# Nanobody design against Paenibacillus 4-carboxymuconolactone decarboxylase

Target sequence: MSDSSKELTIAQKNFGDFAPKIVELTDDVLFGDIWKREELSPRDRSLITISSLITGGNTQQLKNHLNLAKQNGLTEEELIEVMTHLAFYAGWPKAMSALTVAKEVFSTEK

Starting nanobody, numbered sequentially along the chain: DVQLQESGGGLVQAGGSLRLSCAASGSVTVPLIMGWWRQAPGKEREFVARINLFGLIKLADSVKGRFTISIDSAENTLALQMNRLKPEDTAVYYCFATGQDDYWGQGTQVTVSS

Structure prediction before any mutation:
């Protein structure tokens, strides 16, 4: 997806009317509780989440979590290494799909 | 030290439009949830709109169909497009972000004259 410097580029979904409960659980429990728990650092939580998304082939959600992972202290080089590693555990096609997403995300980084 | 700064408030006639923006300064991480709350004089602060990391949006019933929330990923700014404004939309509008910690802006006044 090409990114115009003049326009918003984030795909936004209004699920509040369509699936209100999952939106509430995402905001109140996943983000408001689980991601704030100290048993794992935000960096470690990003690694686990990205590994699960790559293994499941969930490329749309991977975009959001690559950006969060960078904010949580992972470098682009480290994230590419995760995908290289997972080629041997999640399979080559899923790793290549993840690298395609990463190339798009990292090239729009300013 | 993280600060949220709203802009774009002002005076507008009923039926008009305004666009609010919220920018972060300091060492700002990408928050898990960003949103807008408002407080009219003599009333409790009330929820307006929020958007989370997945891009999932929730709007208050009173603004559904009139307000749109979005993030400009290139500028890392939160926006609230307010259309068909009504006098009851008059309030101080606060930007809100949450992640490891919670952050609130100082507020921007929106006044809708009849």
């Amino acid at each position: 997806m090409s990114d115009s410097s003049k326009e918003l580029t984030i795909a936004q979904k209004n699920f509040g009317d369509f699936a209100p409960k999952i939106v509430e659980l995402t905001d109140d429990v996943l983000f408001g509780d689980i991601w704030k728990r100290e048993e794992l650092s935000p960096r470690d939580r990003s690694l686990i989440t990205i590994s699960s998304l790559i293994t499941g082939g969930n490329t749309q959600q991977l975009k959001n979590h690559l950006n969060l992972a960078k904010q949580n202290g992972l470098t682009e080089e480290e994230l590419i290494e995760v995908m290289t590693h997972l080629a041997f555990y999640a399979g080559w096609p899923k790793a290549m799909s993840a690298l395609t997403v990463a190339k798009e995300v990292f090239s729009t980084e300013k | 030290d993280v600060q949220l700064q709203e802009s774009g408030g002002g005076l507008v006639q009923a039926g008009g439009s305004l666009r609010l923006s919220c920018a972060a300064s300091g060492s700002v991480t990408v928050p898990l949830i960003m949103g807008w709350w408002r407080q009219a004089p003599g009333k409790e602060r009330e929820f307006v709109a929020r958007i989370n990391l997945f891009g999932l949006i929730k709007l208050a019933d009173s603004v559904k169909g009139r307000f749109t929330i979005s993030i400009d990923s290139a500028e890392n700014t939160l926006a609230l497009q307010m259309n068909r404004l009504k006098p009851e939309d008059t309030a101080v509008y606060y930007c809100f972000a949450t992640g490891q910690d919670d952050y609130w802006g100082q507020g921007t006044q929106v006044t809708v004259s009849s």

All structures and outcomes described here are computed predictions, not experimental measurements.

## CDR1 and CDR2 at the target's helices

The first mutant, R50F+G55S, changed two CDR2 residues of a starting nanobody that had no reliable placement on the target. It was predicted to bind worse and was dropped. It could not be placed either, so no contacts explained the difference.

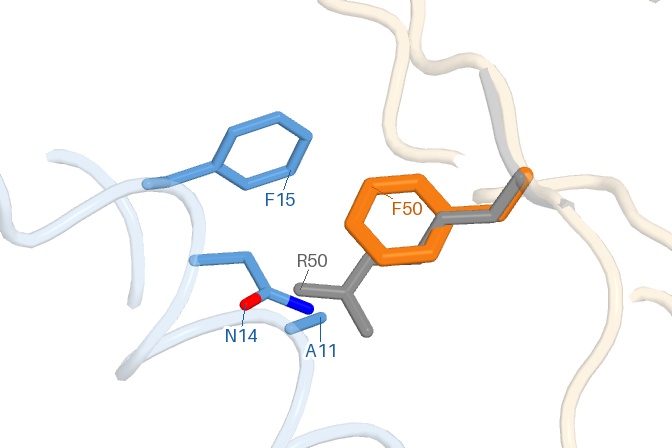
R50F near target A11, N14 and F15, with the old binder overlaid on the new pose (old side chain gray, new orange, target residues blue). These views use one predicted model apiece and draw its polar contacts as dashes; only those that persist from model to model count as bonds in the text.

L32Y+L53M replaced one leucine in CDR1 and one in CDR2 of the same unplaced design. The modelled interface improved, making this the best design so far. In the pose that emerged, Y32 lay against target F31, W35 and L68, while M53 met target F31, N64, H65 and L68 and made a backbone hydrogen bond to N64. An aromatic ring and a flexible methionine plausibly suited this largely hydrophobic patch, though neither was tested alone.

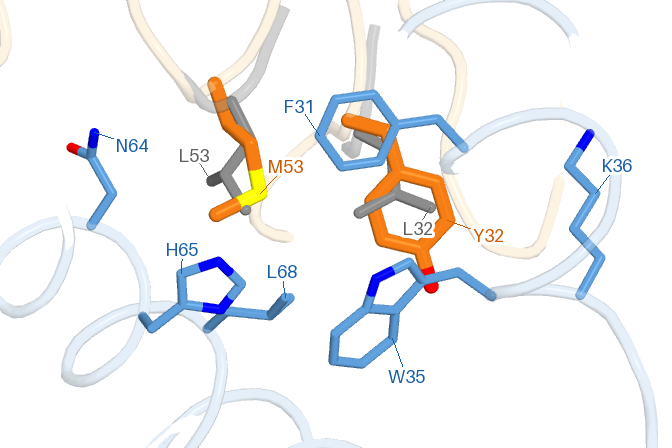
L32Y and L53M with target F31, W35, K36, N64, H65 and L68.

T29S+F54P+G55L altered T29, which rested on target Q71; F54, which covered target T26, L30, F31, Q61 and H65; and G55, whose backbone hydrogen-bonded to that of target K13. The mutant was predicted to bind far more weakly and had no dependable pose. Losing the ring, or restricting the loop with proline and without glycine, may have disrupted CDR2.

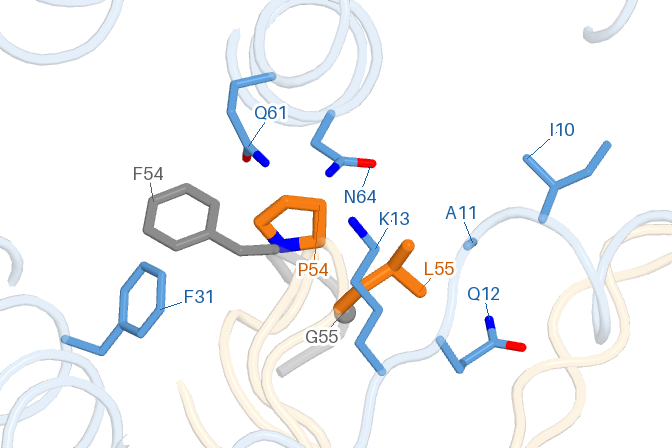
F54P and G55L overlaid on the earlier pose, near target K13, F31, Q61 and N64.

## Around target K36 and D27

T98E changed a CDR3 threonine that only grazed target K36. Predicted binding was essentially unchanged, and the mutation was not kept. E98 packed against K36 and formed a salt bridge with it, but binder K64 lost contact with target D17, possibly offsetting the gain.

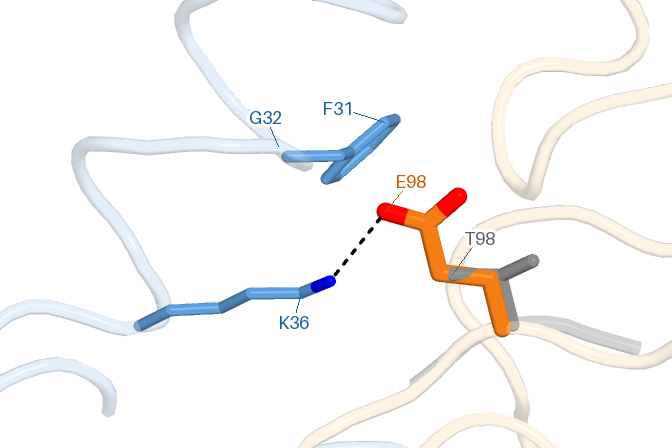
T98E beside target F31, G32 and K36.

In N52E+G55V+T98S, the original N52 had hydrogen-bonded to target D27 and touched target F31, while G55 had bonded to target K13 and T98 had brushed target K36. The modelled interface deteriorated sharply, leaving no trustworthy pose. A glutamate beside D27 would be expected to repel it, although valine may also have strained the loop at position 55.

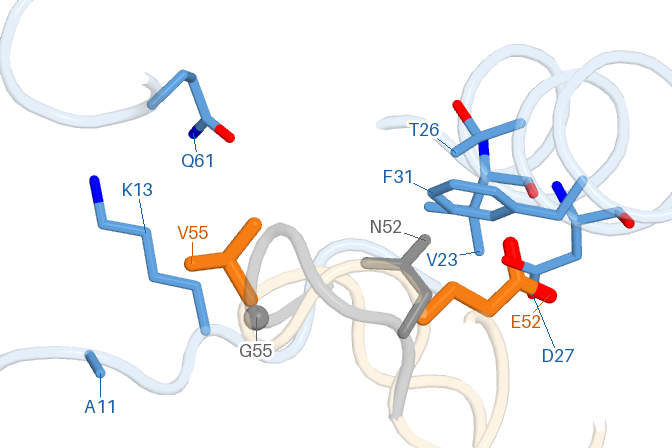
N52E and G55V overlaid on the earlier pose, near target K13, T26, D27 and F31.

R50K+M53S+L59K replaced the arginine salt-bridged to target D27, the methionine on the target's F31/L68 patch, and a leucine just reaching target N14. This mutant was predicted to bind much worse and could not be placed reliably. Serine probably left the hydrophobic patch uncovered, and lysine keeps arginine's charge but not its hydrogen-bonding geometry. These effects were not separated.

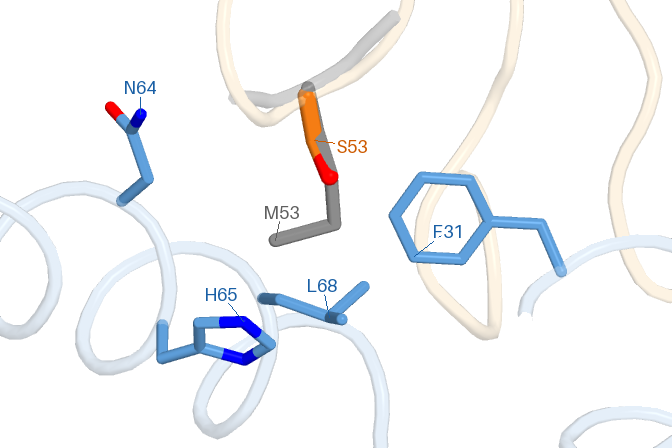
M53S with target F31, N64, H65 and L68.

## The surface surrounding target F31

I33K changed a single CDR1 residue that sat against target D27 and F31. The mutant was predicted to bind far more weakly, with no settled pose. Although lysine could in principle pair with D27, isoleucine's nonpolar contact with the target's ring apparently mattered more, and partly burying a charge is costly.

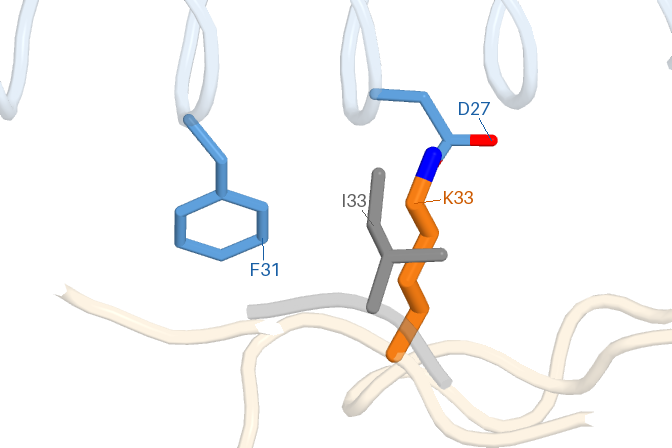
I33K beside target D27 and F31.

F54S removed the ring that spanned target T26, L30, F31, Q61 and H65. On its own, this made the modelled interface deteriorate greatly, and the pose became uncertain. Serine was probably too small and polar to fill the site.

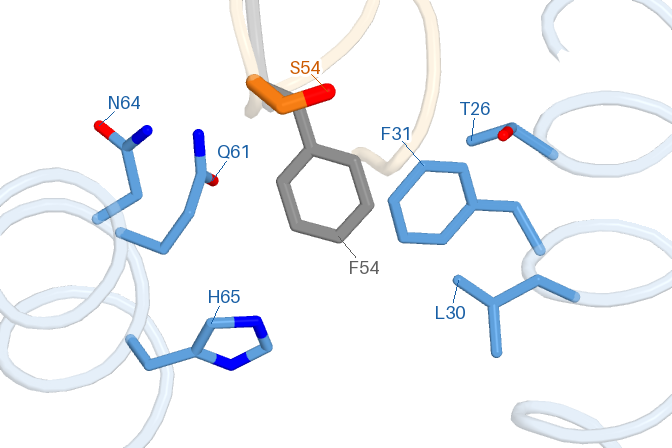
F54S overlaid on the earlier pose, among target T26, L30, F31, Q61, N64 and H65.

Y32E+L56M exchanged the tyrosine on target F31, W35 and L68 and the leucine on target F15 and V23. The pair was predicted to bind worse, and no clear pose remained. Putting a charge against three hydrophobic residues seemed the likelier cause, since methionine is a milder change.

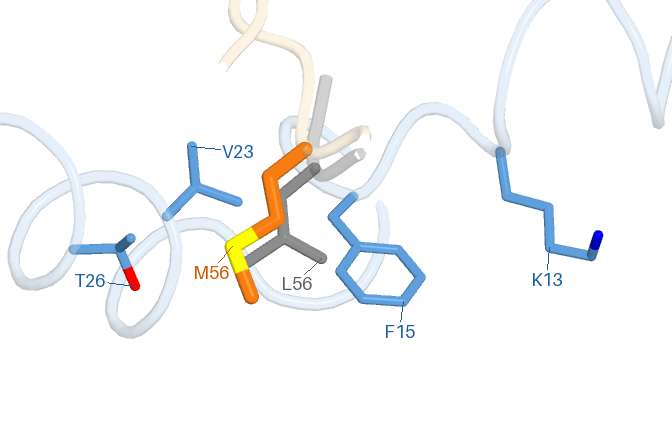
L56M near target K13, F15, V23 and T26.

V28A+F54L+T98E changed V28, in light contact with target Q71; F54, in its site beside target F31; and T98, at the edge of target K36. The mutant was predicted to bind more tightly, and all three mutations joined L32Y+L53M in the best design so far. A28 settled against Q71, E98 formed its salt bridge with K36, and binder L56 gained contact with target T26. L54 kept target T26, F31 and Q61, suggesting that a smaller hydrophobic residue sufficed. T98E alone had been neutral, so the gain presumably involved the other mutations or the combination.

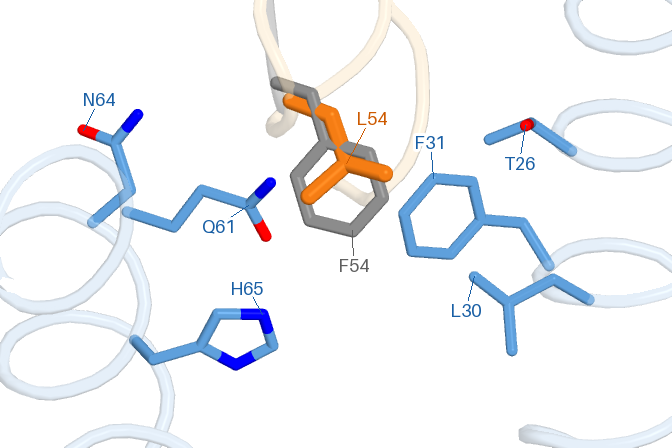
F54L among target T26, L30, F31, Q61, N64 and H65.

## The flanks at target Q71 and F15

S27E+L56I altered a serine that skimmed target Q71 and the leucine on target F15, V23 and T26. The modelled interface deteriorated. E27 found no stable partner, and both I56 and binder L54 were out of contact with T26. Target Q71 also lost its packing with A28 and its backbone hydrogen bond with V30. Isoleucine branches closer to the backbone and may have fitted less well, but either mutation could have loosened the loops.

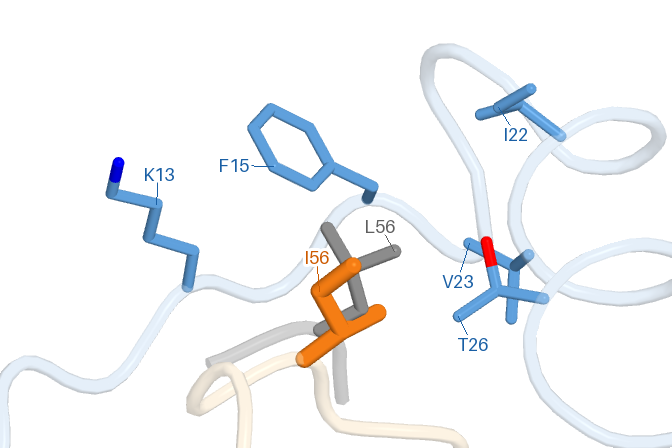
L56I with target K13, F15, I22, V23 and T26.

T29I+L54K+I57L changed T29, which made a backbone hydrogen bond to target Q71; L54, which touched target T26, F31 and Q61; and I57, which lay along target Q12 and K13 and bonded backbone to backbone with target G16. It was predicted to bind much worse and lacked a credible pose. Lysine at position 54 was the leading suspect, consistent with the effect of polar serine there.

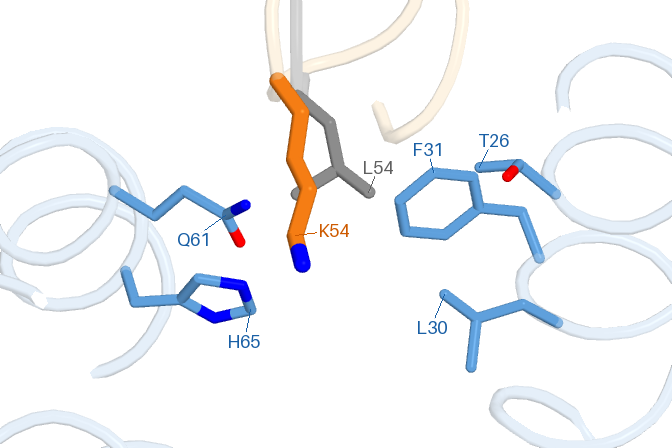
L54K overlaid on the earlier pose, near target T26, L30, F31, Q61 and H65.

P31F replaced a CDR1 proline that had no consistent contact with the target. The mutant was predicted to bind better and became the best design so far. The new phenylalanine had no consistent contact either, so contacts did not explain the gain. Removing proline may have let CDR1 adopt a more suitable shape.

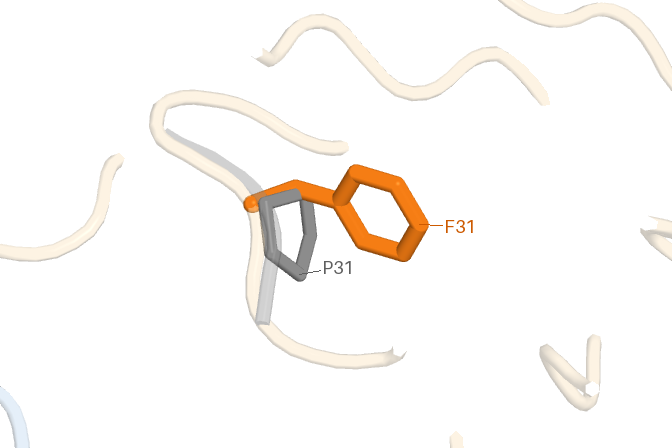
P31F in the binder, with no target residue near enough to draw.

## The three loops across target Q71, F31 and K36

V30T+I33W+M53V changed three packing residues. V30 had touched target N67, L68 and Q71, I33 had touched target D27 and F31, and M53 had reached target F31, N64, H65 and L68. The modelled interface deteriorated severely, even though T30 hydrogen-bonded to target N72 and the Q71 backbone, and W33 to the D27 backbone. Packing at position 30 disappeared, W33 missed target F31, and V53 kept only F31 and L68. Binder T29 and Q100 lost hydrogen bonds, and binder D72 approached the like-charged target E7. The new polar contacts apparently could not repay these losses.

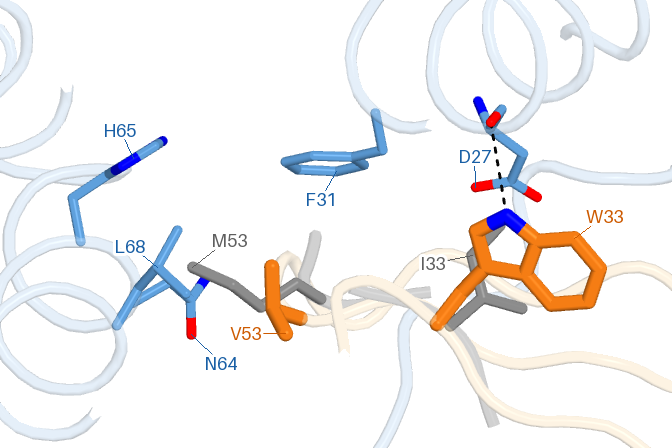
I33W and M53V with target D27, F31, N64, H65 and L68.

V30P+E98I replaced the valine whose backbone bonded to target Q71 and the glutamate paired with target K36. The mutant was predicted to bind far more weakly. The pose shifted: P30 touched target L68 and Q71 without the hydrogen bond, and I98 hardly reached K36. Backbone bonds from T29 to target Q71 and from I57 to target K13 also vanished. Proline's rigid backbone, which lacks an amide hydrogen, and the missing salt bridge could both have contributed.

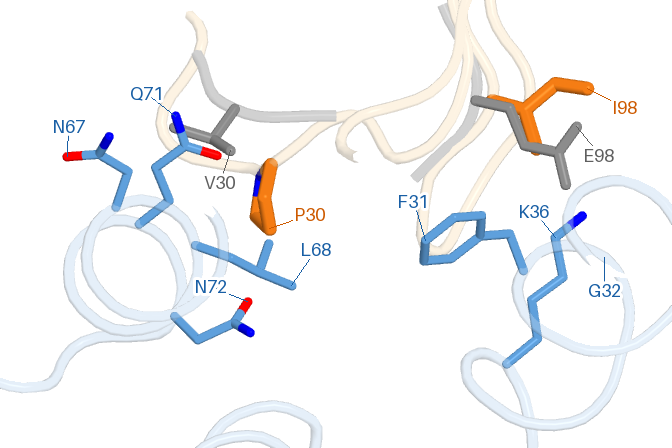
V30P and E98I with target K36, N67, L68, Q71 and N72.

A28N enlarged an alanine that, in the best design so far, only brushed target Q71. This mutant was predicted to bind worse. N28 made glancing contact with target Q71 and E109, while neighbouring T29 lost its backbone hydrogen bond to Q71. The larger side chain probably nudged CDR1 out of position.

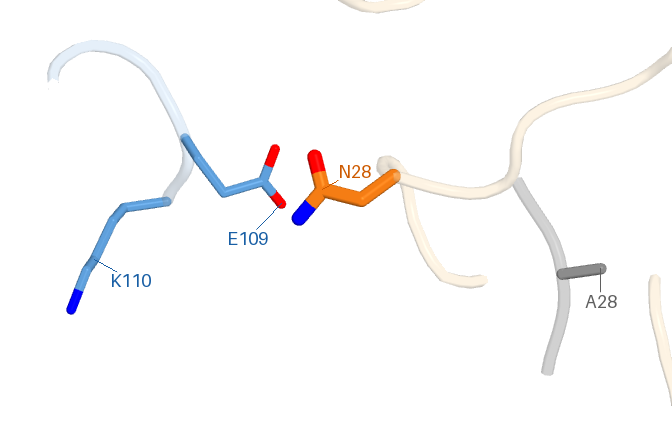
A28N near target E109 and K110, with the old binder overlaid on the new pose.

Y32I+G55Q+E98L changed the tyrosine on target F31, W35 and L68, the glycine now just touching target K13, and the glutamate bridged to target K36. The modelled interface deteriorated substantially. I32 did not reach W35, and binder Q100 lost its hydrogen bond to that residue's backbone. Q55 merely grazed target T9, K13 and N64, while L98 touched K36 without pairing with its charge. A weaker hold on W35 and K36 was a plausible cause.

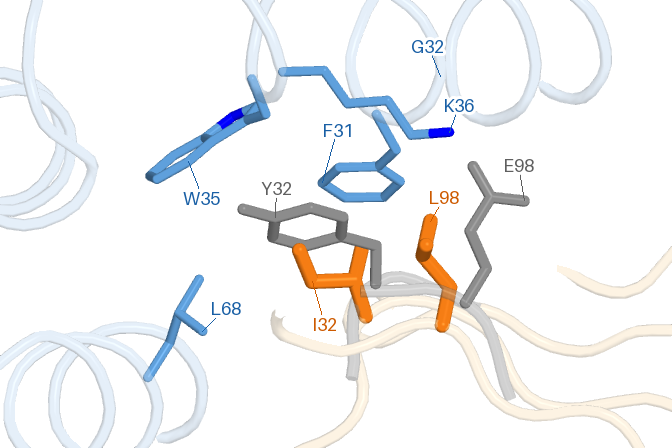
Y32I and E98L with target F31, G32, W35, K36 and L68.

N52V+L54F replaced the asparagine hydrogen-bonded to target D27 and the leucine on target F31 and Q61. It was predicted to bind much worse, with no reliable placement. Phenylalanine at position 54 had supported a pose earlier, so suspicion fell mainly on valine, whose side chain cannot hydrogen-bond to D27.

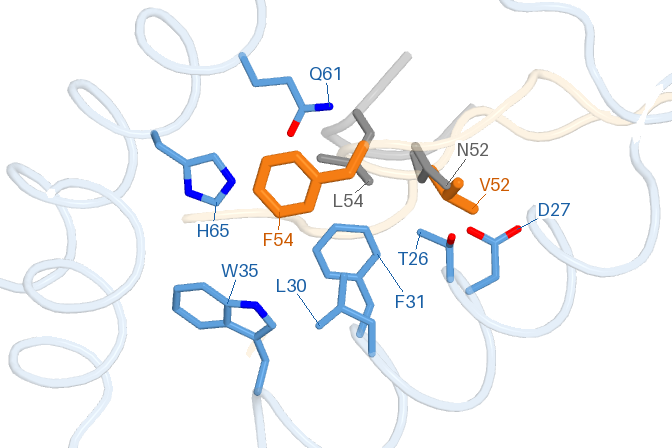
N52V and L54F overlaid on the earlier pose, near target T26, D27, F31 and Q61.

## The whole interface

The best design overall carried V28A+P31F+L32Y+L53M+F54L+T98E. It was predicted to bind far better than the starting nanobody, with moderate confidence in the modelled interface.

Final sequence: DVQLQESGGGLVQAGGSLRLSCAASGSATVFYIMGWWRQAPGKEREFVARINMLGLIKLADSVKGRFTISIDSAENTLALQMNRLKPEDTAVYYCFAEGQDDYWGQGTQVTVSS

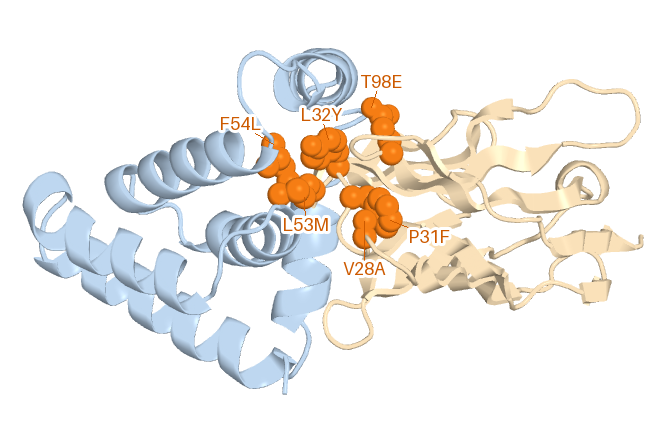
The final complex, with the target pale blue, the binder pale orange and side chains that differ from the start as orange spheres.

The predictions favored hydrophobic cover for target F31 and its neighbours: isoleucine at binder position 33, methionine at 53, leucine at 54, and a tyrosine at 32 that also reached target W35. On the flanks, they favored V30 against target L68 and L56 against target F15, V23 and T26.

Polar contacts surrounded this core. Binder R50 and N52 engaged target D27, E98 and D102 paired with target K36, and K64 paired with target D17. Hydrogen bonds involving backbone atoms tied T29 and V30 to target Q71, I57 to target K13 and G16, and Q100 to target W35. In CDR1, the predictions also preferred alanine to asparagine at 28 and phenylalanine to proline at 31.

The clearest changes to avoid, each tested alone, were lysine at 33 and serine at 54. Combined mutants also argued, less directly, against replacing Y32 or N52, shortening M53, putting proline at 30 or enlarging G55. Added hydrogen bonds or salt bridges did not by themselves ensure better predicted binding.